A histidine on a helix of the target, a bacterial archease domain-containing protein, lies beside an exposed β-strand edge. The starting design, a 64-residue minibinder, pairs with that strand and gathers side chains around the histidine. All structures and binding effects described here are computed, and only experiments could confirm them.

Target sequence: MDYRFVDHTGDFALEVEAADPEAAVEATARGLLHLLTDAPESVREVETRPITLEALDGASLLVELGNELLYLFEAEGFLWSRLVLTPGGPSPMEGALEGTLHGEPFDPSRHPIARPFKAVTHHGALLRSDAAGTEARIIVDL

Starting design: MERIVIEGSTKTLEEAEEIFEEVRKEARRIARENGLRYSITRIYYRDENGEFRWKIVIYFEPLQ

The binder's second strand forms backbone hydrogen bonds from I40, R42 and Y44 to target E17, E15 and A13, respectively. Binder I43, K55, V57 and Y59 surround the histidine, H34. Every edit is made in the binder, and each mutant is compared with the reference, the best design up to that point.

Y59→D leaves predicted affinity essentially unchanged. On the binder's third strand, the tyrosine rests against target R30 and hydrogen-bonds to target H34, whereas the short aspartate only grazes R30. Binder R3 and E61 also lose their salt bridges to target E41 and R30. These peripheral contacts appear dispensable, but the starting design remains the reference.

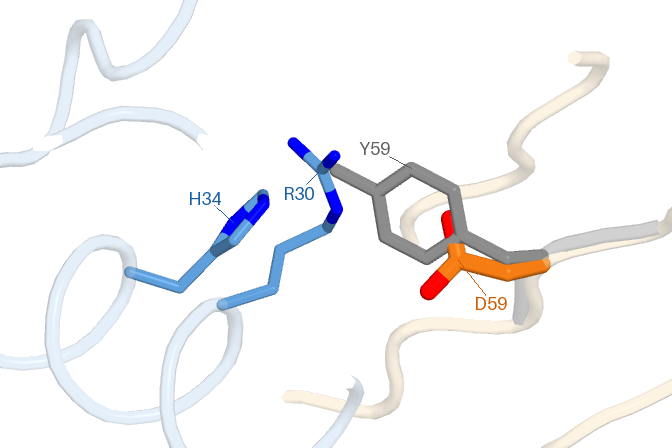
Y59→D beside target R30 and H34, with the old side chain in gray, the new one in orange and target residues in blue. These views use one predicted model apiece and draw its polar contacts as dashes; a bond that most other predictions lack is treated as absent in the text.

V57→M is expected to reduce affinity. Both side chains touch target H34 from the third strand, but the mutant loses the hydrogen bond from binder K55 to the H34 backbone, the contact of binder I43 with target L14, and the R3 salt bridge. The longer methionine probably unsettles its neighbors where a compact valine fits.

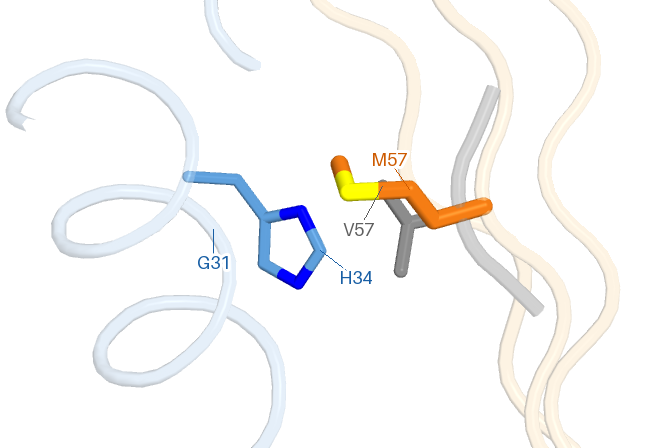
V57→M with target G31 and H34.

With Y44→H, the binder is predicted to bind worse. Histidine preserves the second strand's pairing with target A13 and a hydrogen bond to target E15, but no longer lies against E15 as tyrosine does. The smaller ring likely covers less of the target sheet.

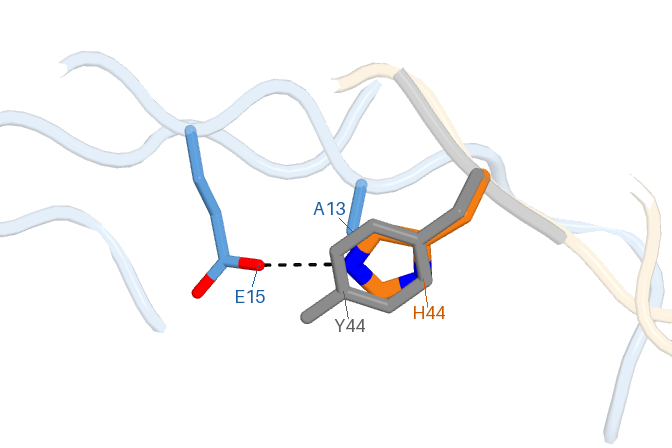
Y44→H with target A13 and E15.

K55→N is predicted to destabilize the complex severely. The third-strand lysine donates a hydrogen bond to the backbone of target H34 and forms a salt bridge with target D38, despite the nearby positive charge of target R115. A short, neutral asparagine plausibly cannot do both jobs, although the mutant's placement is too uncertain for its contacts to be read.

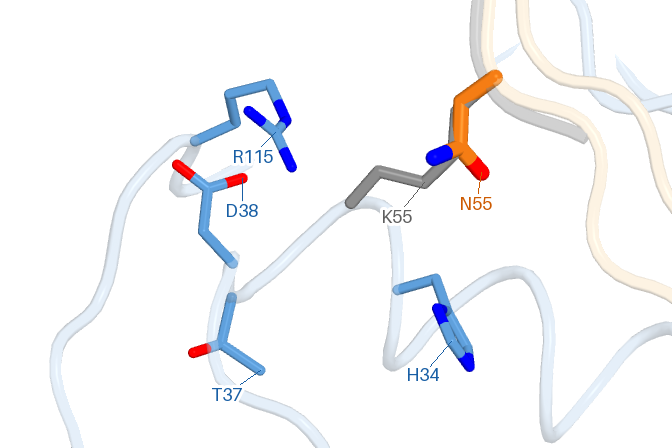
K55→N with target H34, T37, D38 and R115.

E17→Y is expected to enhance affinity. The glutamate, on the binder's first helix, has no consistent partner, while the tyrosine reaches target Y3 and hydrogen-bonds to target E15. Binder R42 also settles against E15, and binder R3 against target H34. The benefit probably comes from burying more surface, and perhaps from removing a negative charge near an acidic strand. This mutant becomes the reference.

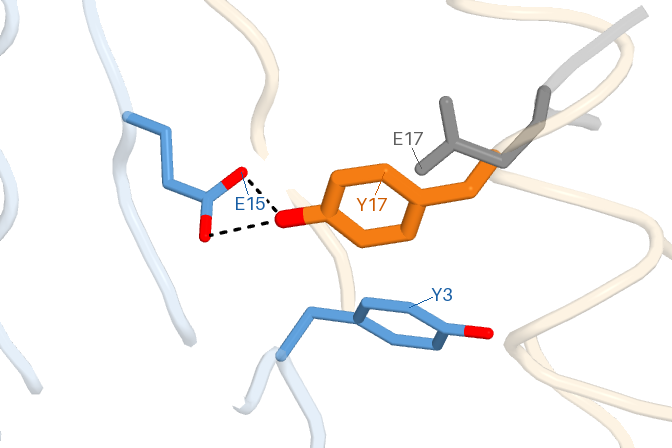
Binder E17→Y with target Y3 and E15.

E14→D has no appreciable effect on predicted affinity. In the same helix, the glutamate only brushes target Y3, and the aspartate forms a salt bridge with target R4. An ion pair at the rim may be worth little when water competes for both charges. The edit is not retained.

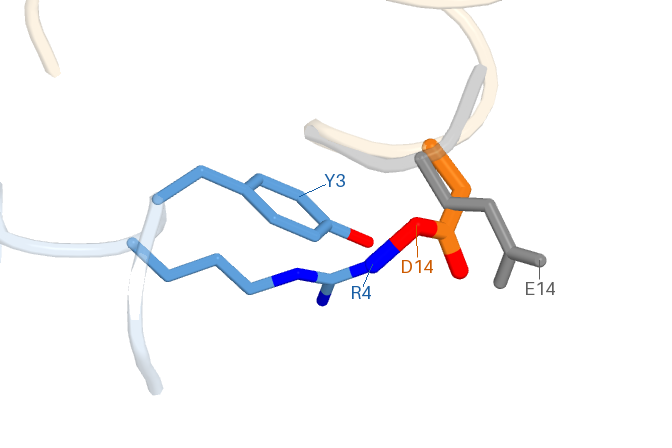
E14→D with target Y3 and R4.

For Y44→Q, predicted affinity decreases sharply. In the current reference, the tyrosine spans target V6, A13 and E15. Glutamine keeps the hydrogen bonds and the V6 contact but gives up the packing against A13 and E15, and binder I43 parts from target L14. Hydrogen bonding alone does not seem to replace the broad ring, even with a new backbone bond from binder Y38 to target A19.

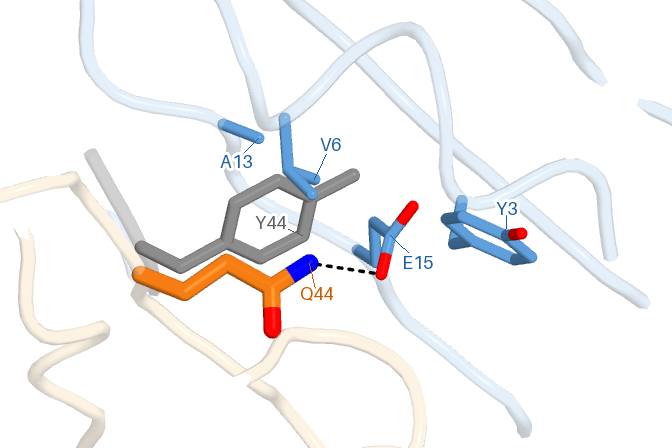
Y44→Q with target Y3, V6, A13 and E15.

The Y17→F mutant is predicted to bind about as well as the reference. Phenylalanine maintains the helix's contact with target Y3 but lacks the hydroxyl that bonds to target E15. That hydrogen bond therefore seems to contribute little to the earlier gain at this position. Tyrosine stays in the reference.

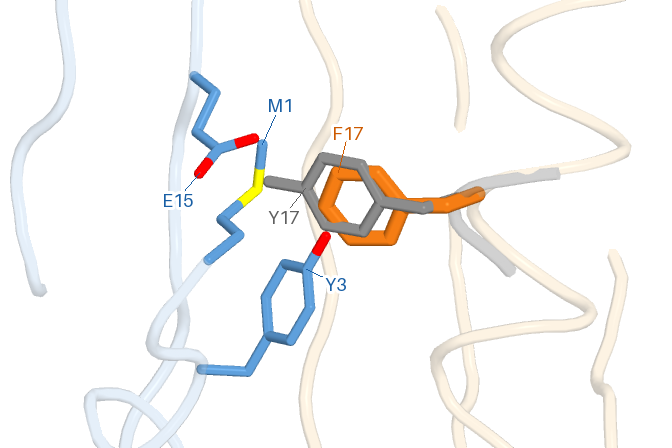
Y17→F with target M1, Y3 and E15.

L13→F is predicted to destabilize the complex. One helical turn from binder Y17, the leucine also leans on target Y3. Phenylalanine contacts target F5 instead, and Y17 loses its bond to target E15. The bulkier ring apparently cannot take the leucine's place against Y3 and may shift the helix.

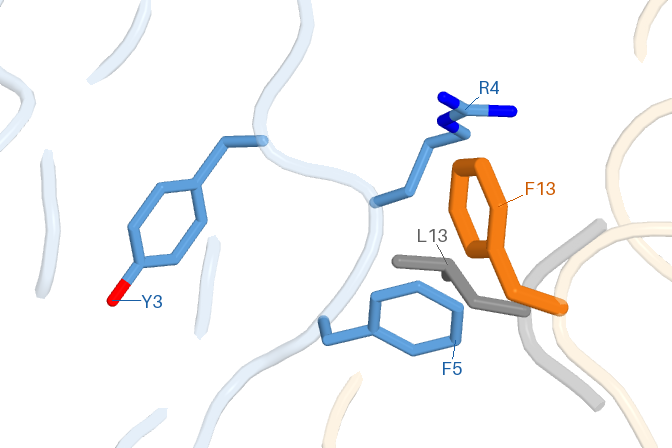
L13→F with target Y3, R4 and F5.

L13→N is expected to reduce affinity substantially. Asparagine still touches target Y3, but it is polar and a poorer helix former. Binder Y17 and R42 lose their hydrogen bond and packing, respectively, with target E15, while binder Y38 gains contacts farther along the target strand. Together, the two mutants suggest that position 13 needs both leucine's shape and its hydrophobicity.

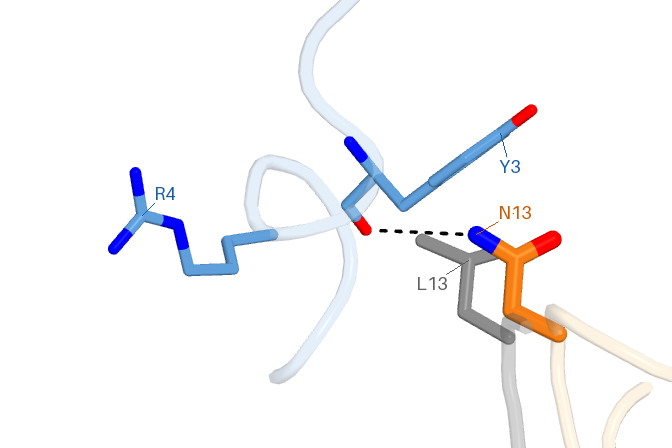
L13→N with target Y3 and R4.

After R42→F, predicted affinity decreases. The second-strand arginine lies along target E15 and forms salt bridges with target E15 and E17. Phenylalanine retains only the backbone pairing, and neighboring binder I43 loses touch with target F12 and L14. An uncharged ring is probably a poor match for this acidic patch.

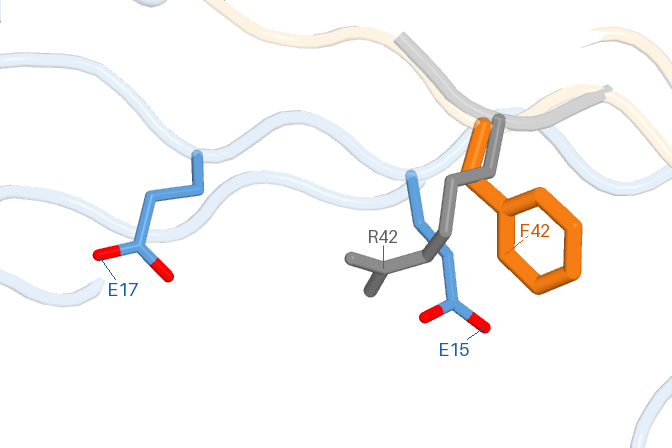
R42→F with target E15 and E17.

E48→Q is predicted to be neutral for binding. Neither side chain engages the target persistently from this binder loop, which fits the indifference to its charge. The reference is unchanged.

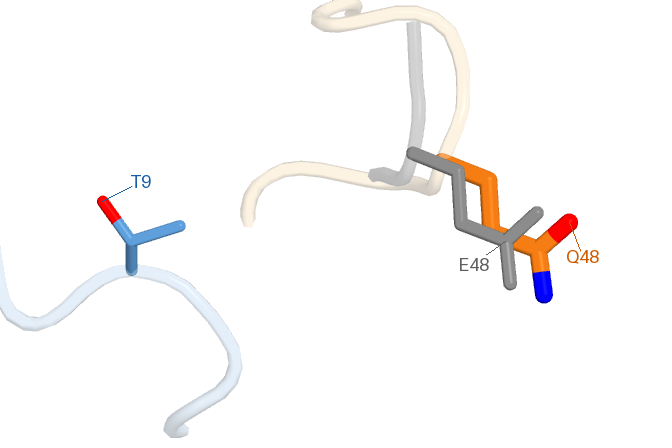
E48→Q with target T9.

The Y44→V mutant is predicted to bind worse. Valine keeps the backbone pairing with target A13 but none of tyrosine's side-chain contacts, and new contacts from binder L13 and R46 to target V6 and D7 do not make up the difference. The penalty is milder than with glutamine, possibly because valine is well suited to a β-strand.

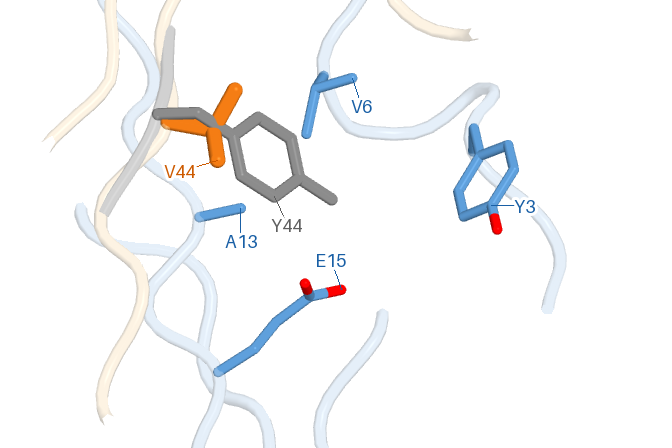
Y44→V with target Y3, V6, A13 and E15.

I40→V is expected to leave affinity much the same. This second-strand position binds target E17 through its backbone, which valine does equally well. Peripheral contacts reshuffle, with binder R28 reaching target A132 and binder R3 and Y59 releasing target H34. The edit is not carried forward.

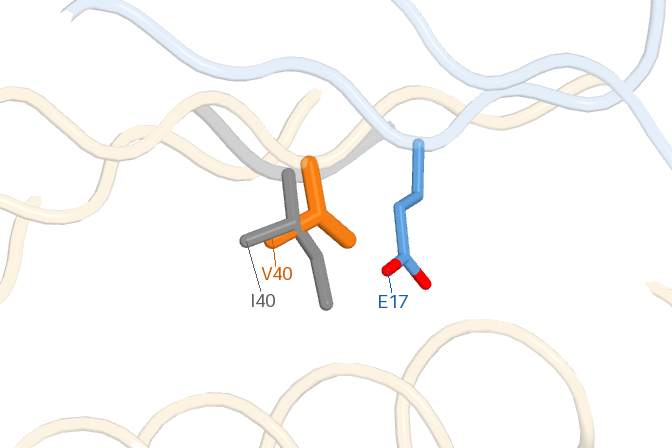
I40→V with target E17.

With Y45→A, predicted affinity increases. Both residues contact target F12 from the far end of the second strand, and no other contact changes, so the contacts do not explain the gain. One possibility is that alanine relieves crowding beside F12. The mutant becomes the reference, now carrying E17→Y and Y45→A.

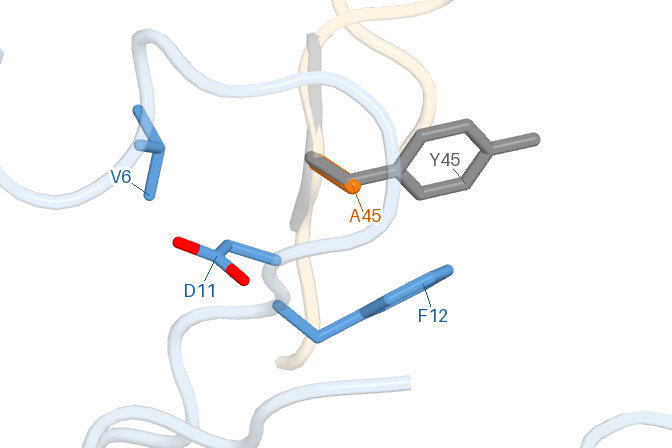
Y45→A with target V6, D11 and F12.

T41→V neither raises nor lowers predicted affinity appreciably. The second-strand threonine touches target L14 and V16. The similarly shaped valine keeps L14 and trades V16 for A27 and G31 on the target helix, while binder S39 loses contact with target A18. The hydroxyl appears optional, and threonine is kept.

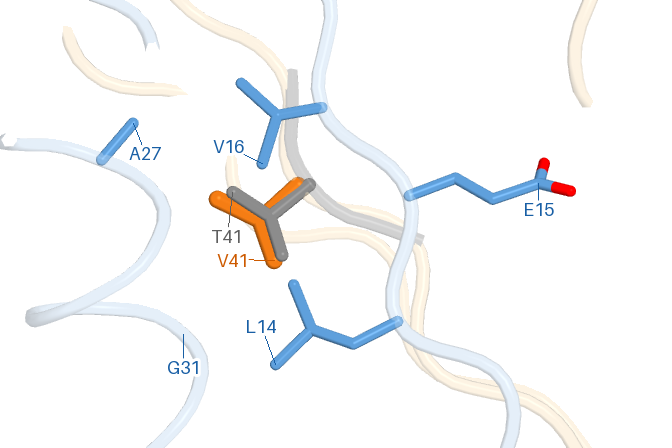
T41→V with target L14, E15, V16, A27 and G31.

S39→K is predicted to destabilize the complex markedly. Both residues touch target A18 near the start of the second strand, but lysine gains no salt bridge, and binder I43 loses contact with target L14. A long, charged side chain may be hard to accommodate between the target's strand and helix, loosening the fit farther along.

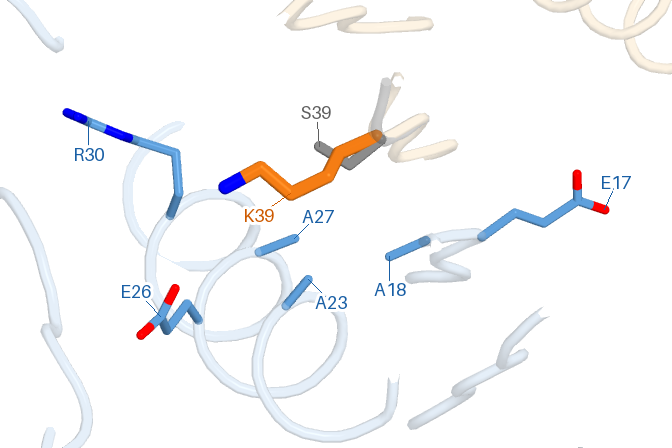
S39→K with target E17, A18, A23, E26, A27 and R30.

The Y44→R mutant is predicted to bind much worse. Arginine stays in contact with target A13 and forms a salt bridge with target E15, but it no longer nestles against target V6 or E15, and binder I43 again separates from target L14. Every replacement tried at position 44 loses the packing against E15, suggesting that the tyrosine's flat surface matters more than complementary charge.

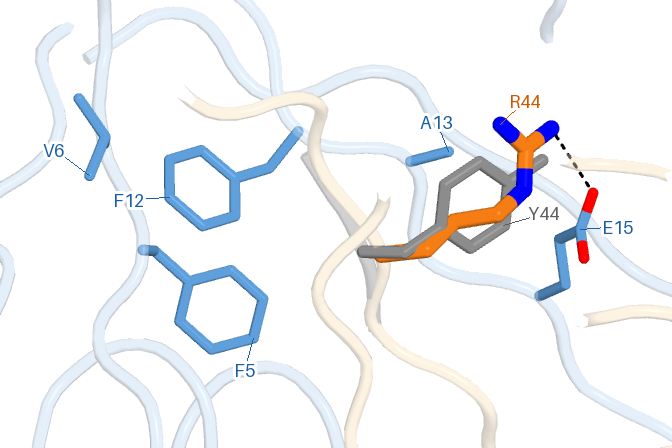
Y44→R with target F5, V6, F12, A13 and E15.

I43→V is expected to cause a large drop in affinity. From the second strand, isoleucine bridges F12 and L14 on the target's strand and H34 and L35 on its helix. Valine, shorter by one carbon, reaches only the strand residues. New contacts from binder T41 to target A27 and G31 do not compensate, probably because the hydrophobic pocket is left underfilled.

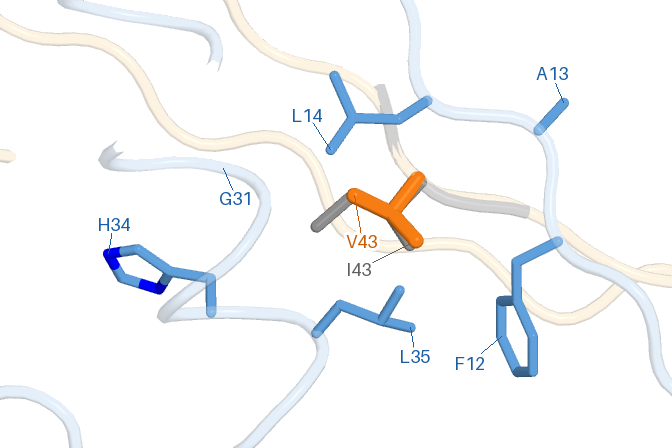
I43→V with target F12, A13, L14, G31, H34 and L35.

The best design overall carries E17→Y + Y45→A. It is predicted to bind far better than the starting design, and its interface is modelled with confidence. In this model, binder Y17 rests against target M1 and hydrogen-bonds to target E15, while binder L13 covers target Y3.

Final design: MERIVIEGSTKTLEEAYEIFEEVRKEARRIARENGLRYSITRIYARDENGEFRWKIVIYFEPLQ

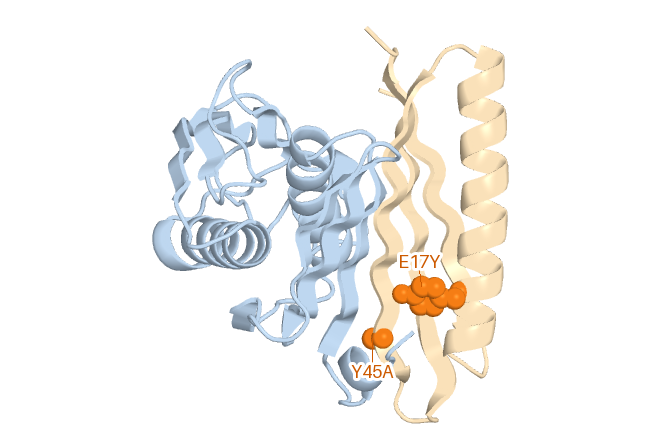
The final complex, with the target in pale blue, the binder in pale orange and the side chains that differ from the start as orange spheres.

For this target, the predictions favor a binder strand whose backbone pairs with target A13, E15 and E17. That strand does best with isoleucine at 43 to fill the pocket formed by target F12, L14, H34 and L35, tyrosine at 44 to cover target V6, A13 and E15, and arginine at 42 to meet the two glutamates. Small residues suit binder positions 39 and 45. Beside target H34, the predictions favor a compact valine at 57 and a lysine at 55 that reaches target D38. On the binder's helix, they favor leucine at 13 and an aromatic ring at 17, next to the target's N-terminal segment.

Binder positions 14, 40, 41, 48 and 59 tolerate the edits tried, and salt bridges at the rim appear to count for little. The predictions argue against shortening I43, replacing Y44, removing the charged side chains at 42 or 55, introducing longer residues at 39 or 57, and making position 13 bulkier or polar.